# Designing a minibinder against an HK97 gp10 family phage protein

Target, an HK97 gp10 family phage protein or one domain of it: MPEFSAAALREVLTRVQRQGITAARAGLIATADAMVKQAKTNASTGRHAWGTPTPATPGTGPAVISGTLRRSIIREAVKRSADGWETKVGLRPDQLPPYNSRTPSSRYGLYLETGLKNGARYPFLEPASRLAGVQAEVNFRTAFAAIDWTAAASAD

Starting binder, 92 residues: MSSKTKFSKEEVEELKEALNNFIDEFDAILKSHRSEYEPYYEKLYDLLDEMATGDNPIEKAIEFLSELKEFLDFVEEVATKKVNSILFSSSQ

Predicted structure:
């Protein structure tokens, strides 16, 4: 004898909705966190084929503060938008300036990304976003694979 | 000996209201791909109606659960596509 009831099916809908929404949010967070991790790597002194984050040397800019810049890279909380959920990866504006410098690391990070006075660019956010985009499919697959369909679809 | 439905029309209407709420929560994710999801929504509603009127309402309930799973599989695909676009546009 099947054990379906209307109340049980309503509970299944509620559980499936909650787990599906949770999985979609988790996939987004995992992808954004991958961007943060890669951006922090790109902003470290061991930067790769992009070149090193180089202090502007010939009389123009502040010293490179890779530790402060790295710490300023954050993910904002996930929130709803007109197109769905969104999050942002960027630089915290409230990082303290380095000793003997009046240029905050977050502002210097903006100049590295968009261009120093000498015209050199050392993007660390843009390449990290491309890597995160490549990983999104795996991140969402992992998040949705975590749904226990037997438990969620139980109508007992 | 005629087959009896296990689900009244009133119960099905309550399930349709719950399904409306379910769909509303996913519309924020699916908005730009709504035409691709309409067949899933239509089938889910049709299966609920068949639970009230069909000869085998338990079979239709099982099909409903299977269709919910297929819908969420498609949500994963769409969300992956939307995240790729959003991340590139919001990385600045």
């Amino acid at each position: 004898m099947p054990e379906f009831s209307a109340a049980a099916l309503r509970e299944v809908l509620t559980r499936v909705q909650r787990q599906g929404i949770t999985a979609a949010r988790a996939g987004l967070i995992a992808t954004a966190d991958a961007m943060v991790k890669q951006a922090k790597t790109n902003a470290s002194t061991g930067r790769h084929a992009w070149g090193t984050p180089t202090p502007a040397t010939p009389g123009t800019g502040p010293a490179v503060i890779s530790g402060t810049l790295r710490r300023s890279i954050i993910r904002e909380a996930v929130k709803r938008s007109a197109d769905g959920w969104e999050t942002k990866v960027g630089l915290r504006p409230d990082q303290l300036p380095p000793y003997n410098s009046r240029t905050p690391s977050s502002r210097y990070g903006l100049y590295l990304e968009t261009g120093l006075k000498n015209g050199a660019r050392y993007p660390f956010l843009e390449p990290a976003s491309r890597l995160a985009g490549v990983q999104a499919e795996v991140n969402f697959r992992t998040a949705f694979a975590a749904i226990d369909w037997t438990a969620a679809a139980s109508a007992d | 000996m005629s087959s009896k439905t296990k689900f009244s029309k009133e119960e099905v209407e309550e399930l349709k209201e719950a399904l409306n709420n379910f769909i509303d929560e996913f519309d924020a994710i699916l908005k730009s791909h709504r035409s691709e999801y309409e067949p899933y929504y239509e089938k889910l509603y049709d299966l609920l109606d068949e639970m009230a009127t069909g000869d085998n309402p338990i079979e239709k309930a099982i099909e409903f659960l299977s269709e919910l799973k297929e819908f969420l599989d498609f949500v994963e695909e769409v969300a992956t596509k939307k995240v790729n676009s959003i991340l590139f546009s919001s990385s600045q």

The site is largely helical and nonpolar. Binder helix 1 follows the target from Ala6 to Ile21 and reaches the loop around Gly84. Binder helix 3 runs from target Phe4, past Trp149, to Phe144, Arg141 and Phe140. All structures and outcomes here are computed, and none has been confirmed by experiment.

## 1. Ala79→Asp/Thr80→Val

Predicted affinity falls with these helix 3 substitutions. Binder Ala79 rests against target Phe140, whereas Asp79 finds no stable partner. Position 80 trades target Ala136 and Glu137 for Arg141, and the binder shifts. A carboxylate probably suits the aromatic surface poorly, though the pair does not separate the effects. The starting design stays.

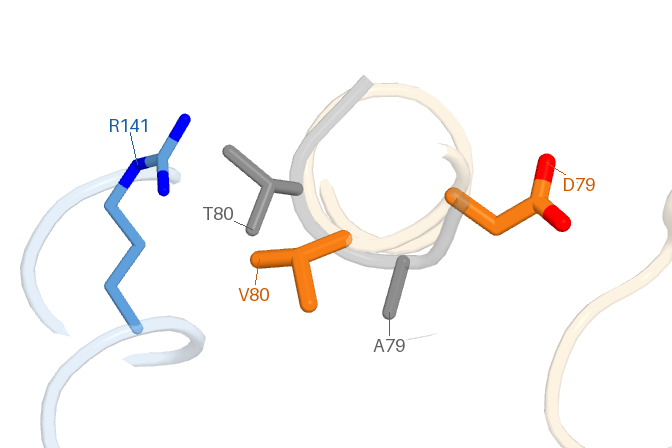
Ala79→Asp/Thr80→Val near target Arg141, with the old binder overlaid on the new pose, old side chains gray, new ones orange and target residues blue. These views use one predicted model apiece and draw its polar contacts as dashes; the text counts only contacts that most of the models share.

## 2. Lys69→Leu

This is a far poorer predicted binder, and it is set aside. Like the lysine, Leu69 in helix 3 lies against target Trp149, and it adds Ala153. Further along, binder Glu76 loses target Phe140 and its salt bridge to Arg141. The local contacts do not explain so large a drop.

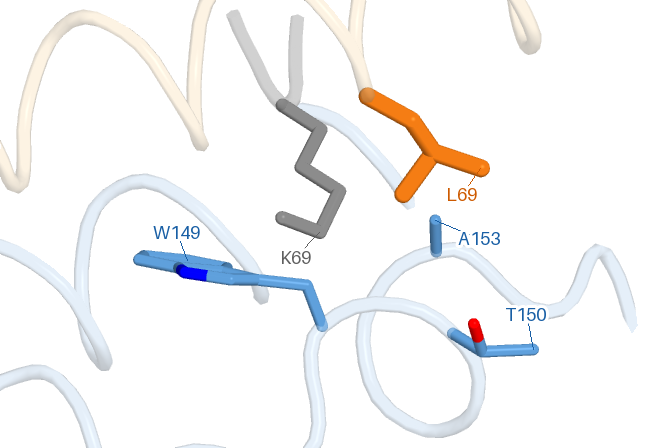
Lys69→Leu with target Trp149, Thr150 and Ala153.

## 3. Ile29→Val/Glu76→Met

Predicted affinity is about unchanged, so neither substitution is kept. In helix 1, position 29 exchanges target Trp85 for packing and a backbone hydrogen bond with Gly84. Met76 gives up the salt bridge but still lies against target Phe140, Arg141 and Phe144. A slender, flexible side chain may be enough here, unless Val29 is masking a loss.

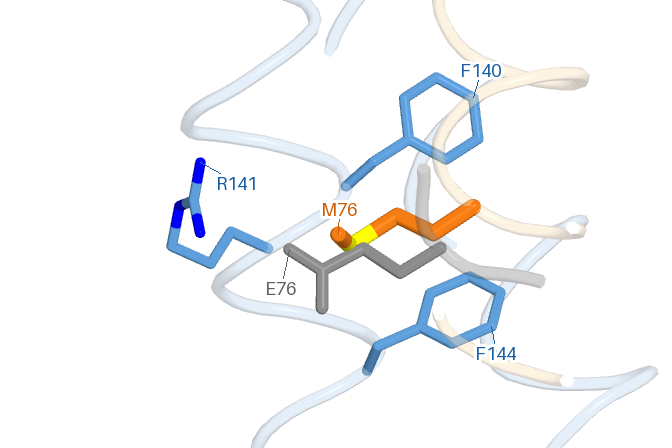
Glu76→Met with target Phe140, Arg141 and Phe144.

## 4. Glu76→Trp

Predicted affinity falls sharply, and the design is dropped. Trp76 keeps the glutamate's target neighbors and adds Glu137, but cannot form the salt bridge to Arg141. Since the methionine design tolerates that loss, the bulky, rigid indole is the likelier problem.

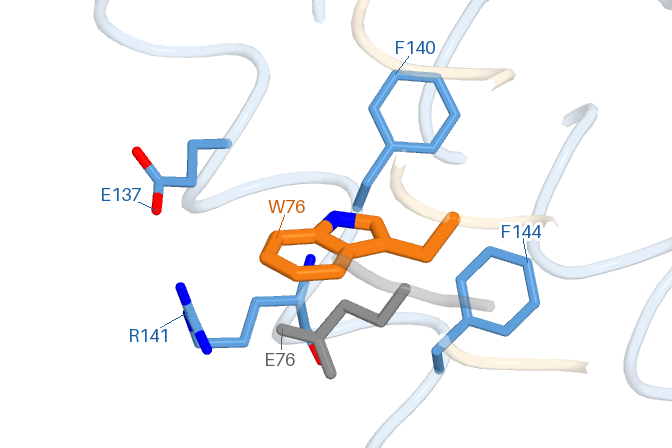
Glu76→Trp with target Glu137, Phe140, Arg141 and Phe144.

## 5. Leu15→Val/Phe88→Ile

The pair gives lower predicted affinity and is discarded. Binder Leu15 in helix 1 covers target Ala6, Leu9 and Arg10, and the shorter valine no longer reaches Arg10. Binder position 88 has no lasting contact either way, and the Glu76 salt bridge disappears. Thinner packing at 15 is a plausible cause, but it is not isolated.

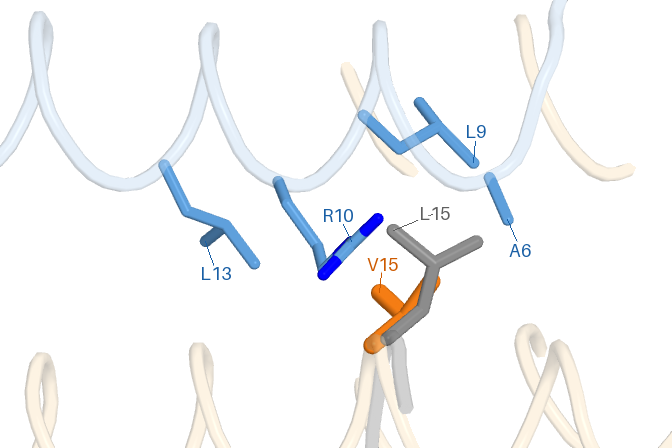
Leu15→Val with target Ala6, Leu9, Arg10 and Leu13.

## 6. Ile58→Arg/Val83→Thr

Predicted affinity rises, making this the best design so far. Both helix 3 positions actually lose contacts: Arg58 leaves target Phe4, and Thr83 keeps target Thr31 but releases Phe140. Elsewhere, binder Ala18, Phe64 and Leu68 pick up target Leu13, Leu9 and Trp149, respectively, while some other contacts lapse. The helices may settle more favorably, but neither substitution can be credited alone. Both carry forward.

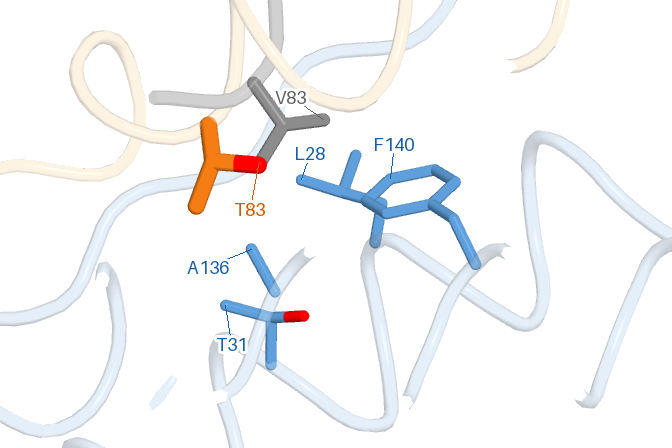
Val83→Thr with target Leu28, Thr31, Ala136 and Phe140.

## 7. Lys4→Asn/Ile62→Glu

The result is a poorer predicted binder than design 6, which stays. Binder position 4, in the opening loop, holds no steady contact before or after. Glu62 in helix 3 still meets target Phe4, but puts a charge where isoleucine offered a nonpolar surface. That mismatch may be the cost, although Asn4 could contribute.

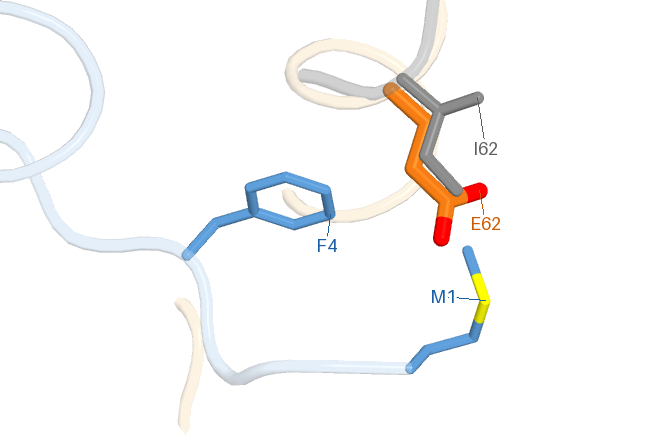
Ile62→Glu near target Met1 and Phe4, with the old binder overlaid on the new pose.

## 8. Ser3→Asp

Predicted affinity holds roughly steady, and the substitution is not adopted. Binder Ser3 has no regular target partner, while Asp3 comes close to the like charge of target Glu3. Both sit near chain ends, where flexibility and solvent could soften the repulsion.

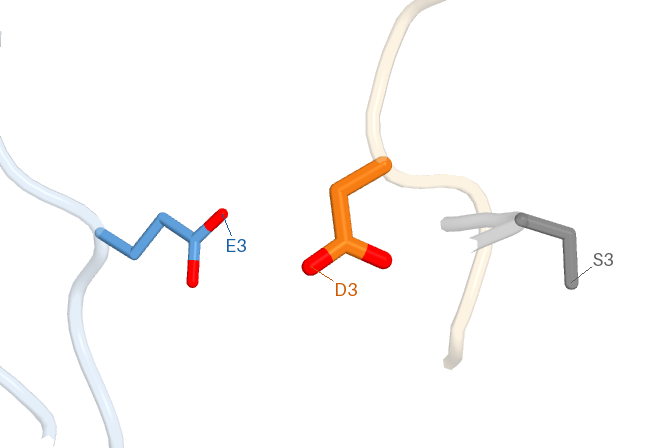
Ser3→Asp near target Glu3, with the old binder overlaid on the new pose.

## 9. Phe7→Tyr

Predicted affinity is much lower, so phenylalanine stays. Binder Phe7, in the loop before helix 1, sits against target Phe4, Ser5 and Ala6. Tyr7 hydrogen-bonds to the Phe4 backbone and swaps Ser5 for Leu9, while binder Met51 and Phe64 both lose target Leu9. Accommodating the hydroxyl may disturb this nonpolar cluster by more than the new bond repays.

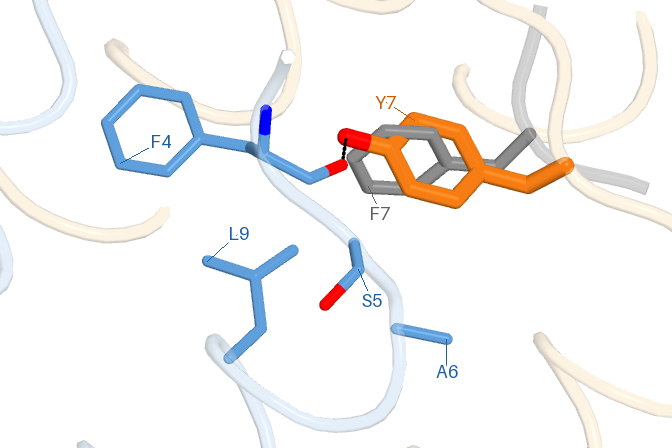
Phe7→Tyr with target Phe4, Ser5, Ala6 and Leu9.

## 10. Phe88→Leu

There is little change in predicted affinity, and design 6 remains the best so far. Near the end of binder helix 3, Leu88 reaches target Leu125 and Ser129, where phenylalanine had no consistent contact. Packing at this edge seems to add little.

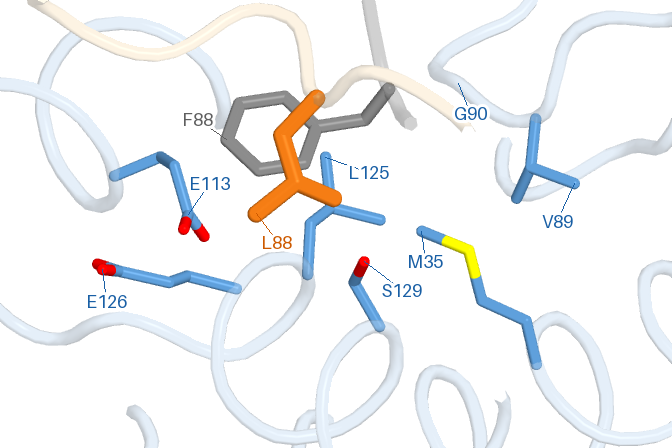
Phe88→Leu with target Met35, Val89, Glu113, Leu125, Glu126 and Ser129.

## 11. Ala28→Phe

This is a better predicted binder and becomes the best design so far. Ala28 in binder helix 1 only grazes the target loop from Ser81 to Gly84. Phe28 nestles against target Ile21, Arg80, Gly84 and Trp85 and makes a backbone hydrogen bond with Gly84. Binder Lys82 also gains a salt bridge to target Asp83. The ring probably fills space that alanine leaves open, steadying the loop.

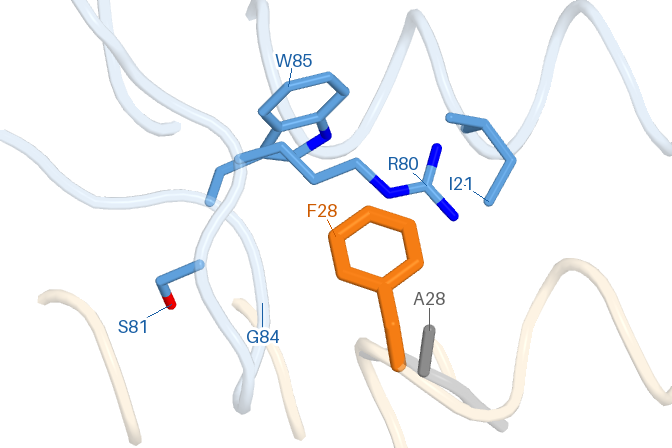
Ala28→Phe with target Ile21, Arg80, Ser81, Gly84 and Trp85.

## 12. Leu19→Trp/Glu76→Trp

Against design 11, predicted affinity falls steeply, and both substitutions are dropped. Position 19 in binder helix 1 just brushes target Leu13 with either residue. Trp76 loses the glutamate's packing on target Phe140, Arg141 and Phe144, along with its hydrogen bond and salt bridge to Arg141. Design 4 suggests Trp76 could account for the fall, though Trp19 is not tested alone.

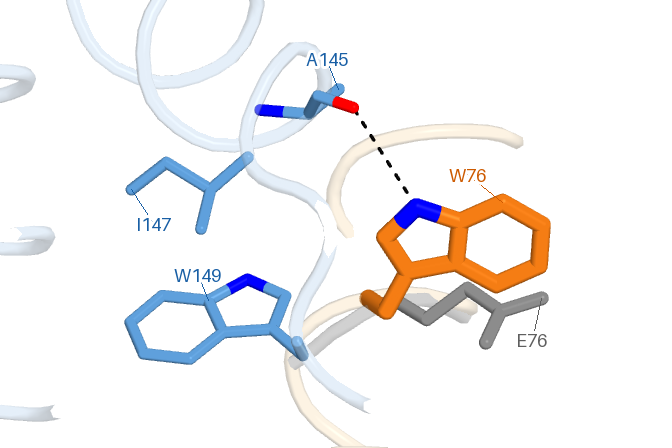
Glu76→Trp near target Ala145, Ile147 and Trp149, with the old binder overlaid on the new pose.

## 13. Glu76→Pro/Ala79→Lys

A far poorer predicted binder results, leaving design 11 in place. Pro76 retains only a backbone hydrogen bond to target Arg141, Lys79 moves from target Phe140 to Glu137, and the binder repositions. Proline tends to disrupt helices and lysine is long and charged, so either could spoil the fit of helix 3.

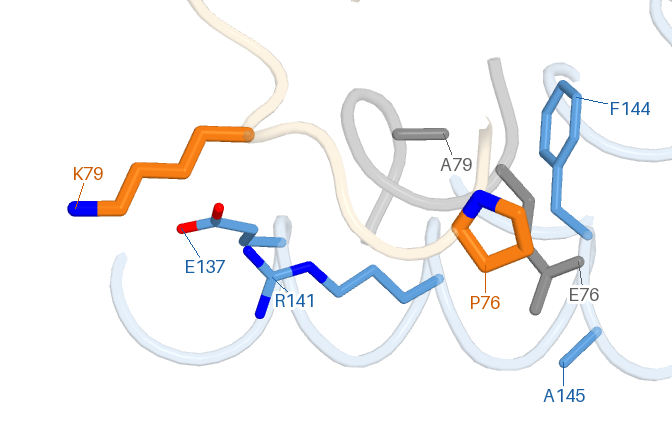
Glu76→Pro/Ala79→Lys near target Glu137, Arg141, Phe144 and Ala145, with the old binder overlaid on the new pose.

## 14. Lys82→Val

Predicted affinity falls, and lysine is retained. Binder Lys82 in helix 3 forms a salt bridge with target Asp83, whereas the short, uncharged valine has no steady partner. Binder Phe28 also loses target Ile21. The charge pair likely helps secure this end of the interface.

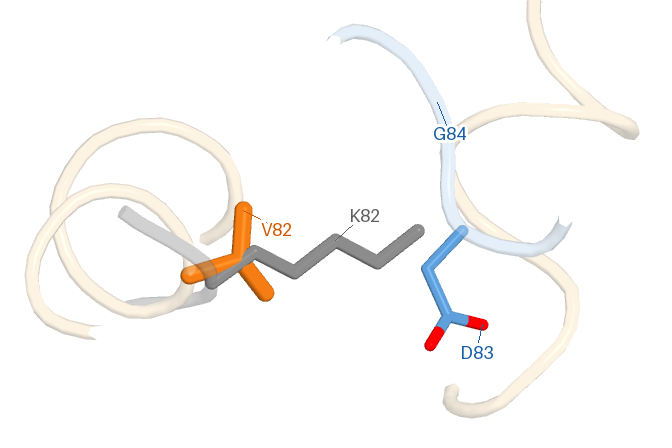
Lys82→Val with target Asp83 and Gly84.

## 15. Thr80→Val

Predicted affinity is essentially level, and threonine stays. Val80, similar in shape, keeps target Phe140 and exchanges Ala136 for Glu137, so the hydroxyl appears dispensable. This points toward Asp79 as the liability in design 1, although the background differs.

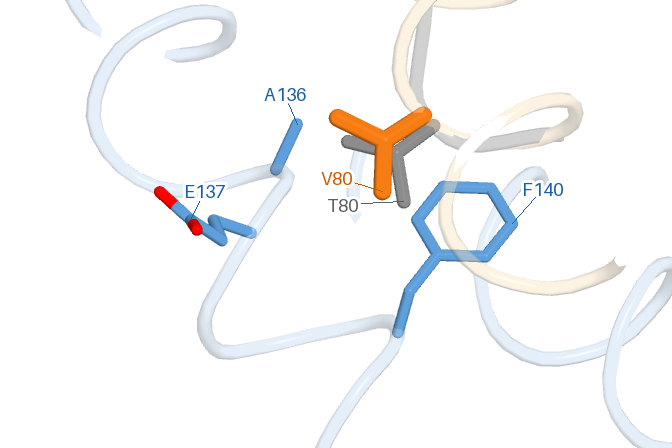
Thr80→Val with target Ala136, Glu137 and Phe140.

## The best design

Design 11 is the best overall, carrying Ala28→Phe/Ile58→Arg/Val83→Thr. Its predicted affinity is higher than the starting binder's, and its interface is modelled with confidence.

Final sequence: MSSKTKFSKEEVEELKEALNNFIDEFDFILKSHRSEYEPYYEKLYDLLDEMATGDNPREKAIEFLSELKEFLDFVEEVATKKTNSILFSSSQ

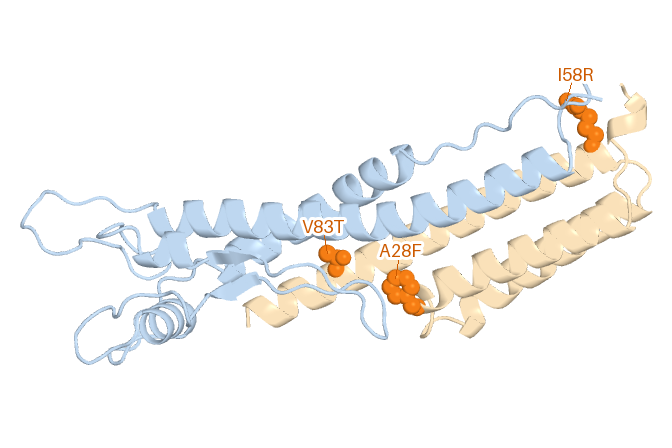
The whole final complex, with the target pale blue, the binder pale orange and side chains that differ from the start as orange spheres.

## What this target wants

The predictions favor a broad nonpolar face. Binder Phe7, Leu15, Ile62 and Leu65 cover the target's N-terminal stretch. Binder Phe22, Phe26, Leu68 and Leu72, none of them varied, extend the packing across target Leu13, Val16, Ile21 and Trp149. The clearest predicted gain comes from an aromatic ring at binder position 28, beside target Ile21 and Trp85. Arg58 and Thr83 are favored as a pair.

Facing target Phe140, Arg141 and Phe144, the predictions favor a slender residue at binder position 76, glutamate or possibly methionine, with alanine at 79 and threonine or valine at 80. They favor lysine at 82, opposite target Asp83, and lysine over leucine at 69. Binder positions 3 and 88 appear more forgiving.

The predictions disfavor tyrosine at 7, tryptophan at 76, and valine at 82. Paired substitutions also caution, less conclusively, against proline at 76, a shorter side chain at 15, and charge at 62 or 79. Extra contacts alone do not assure higher predicted affinity, as Leu69, Trp76 and Leu88 show.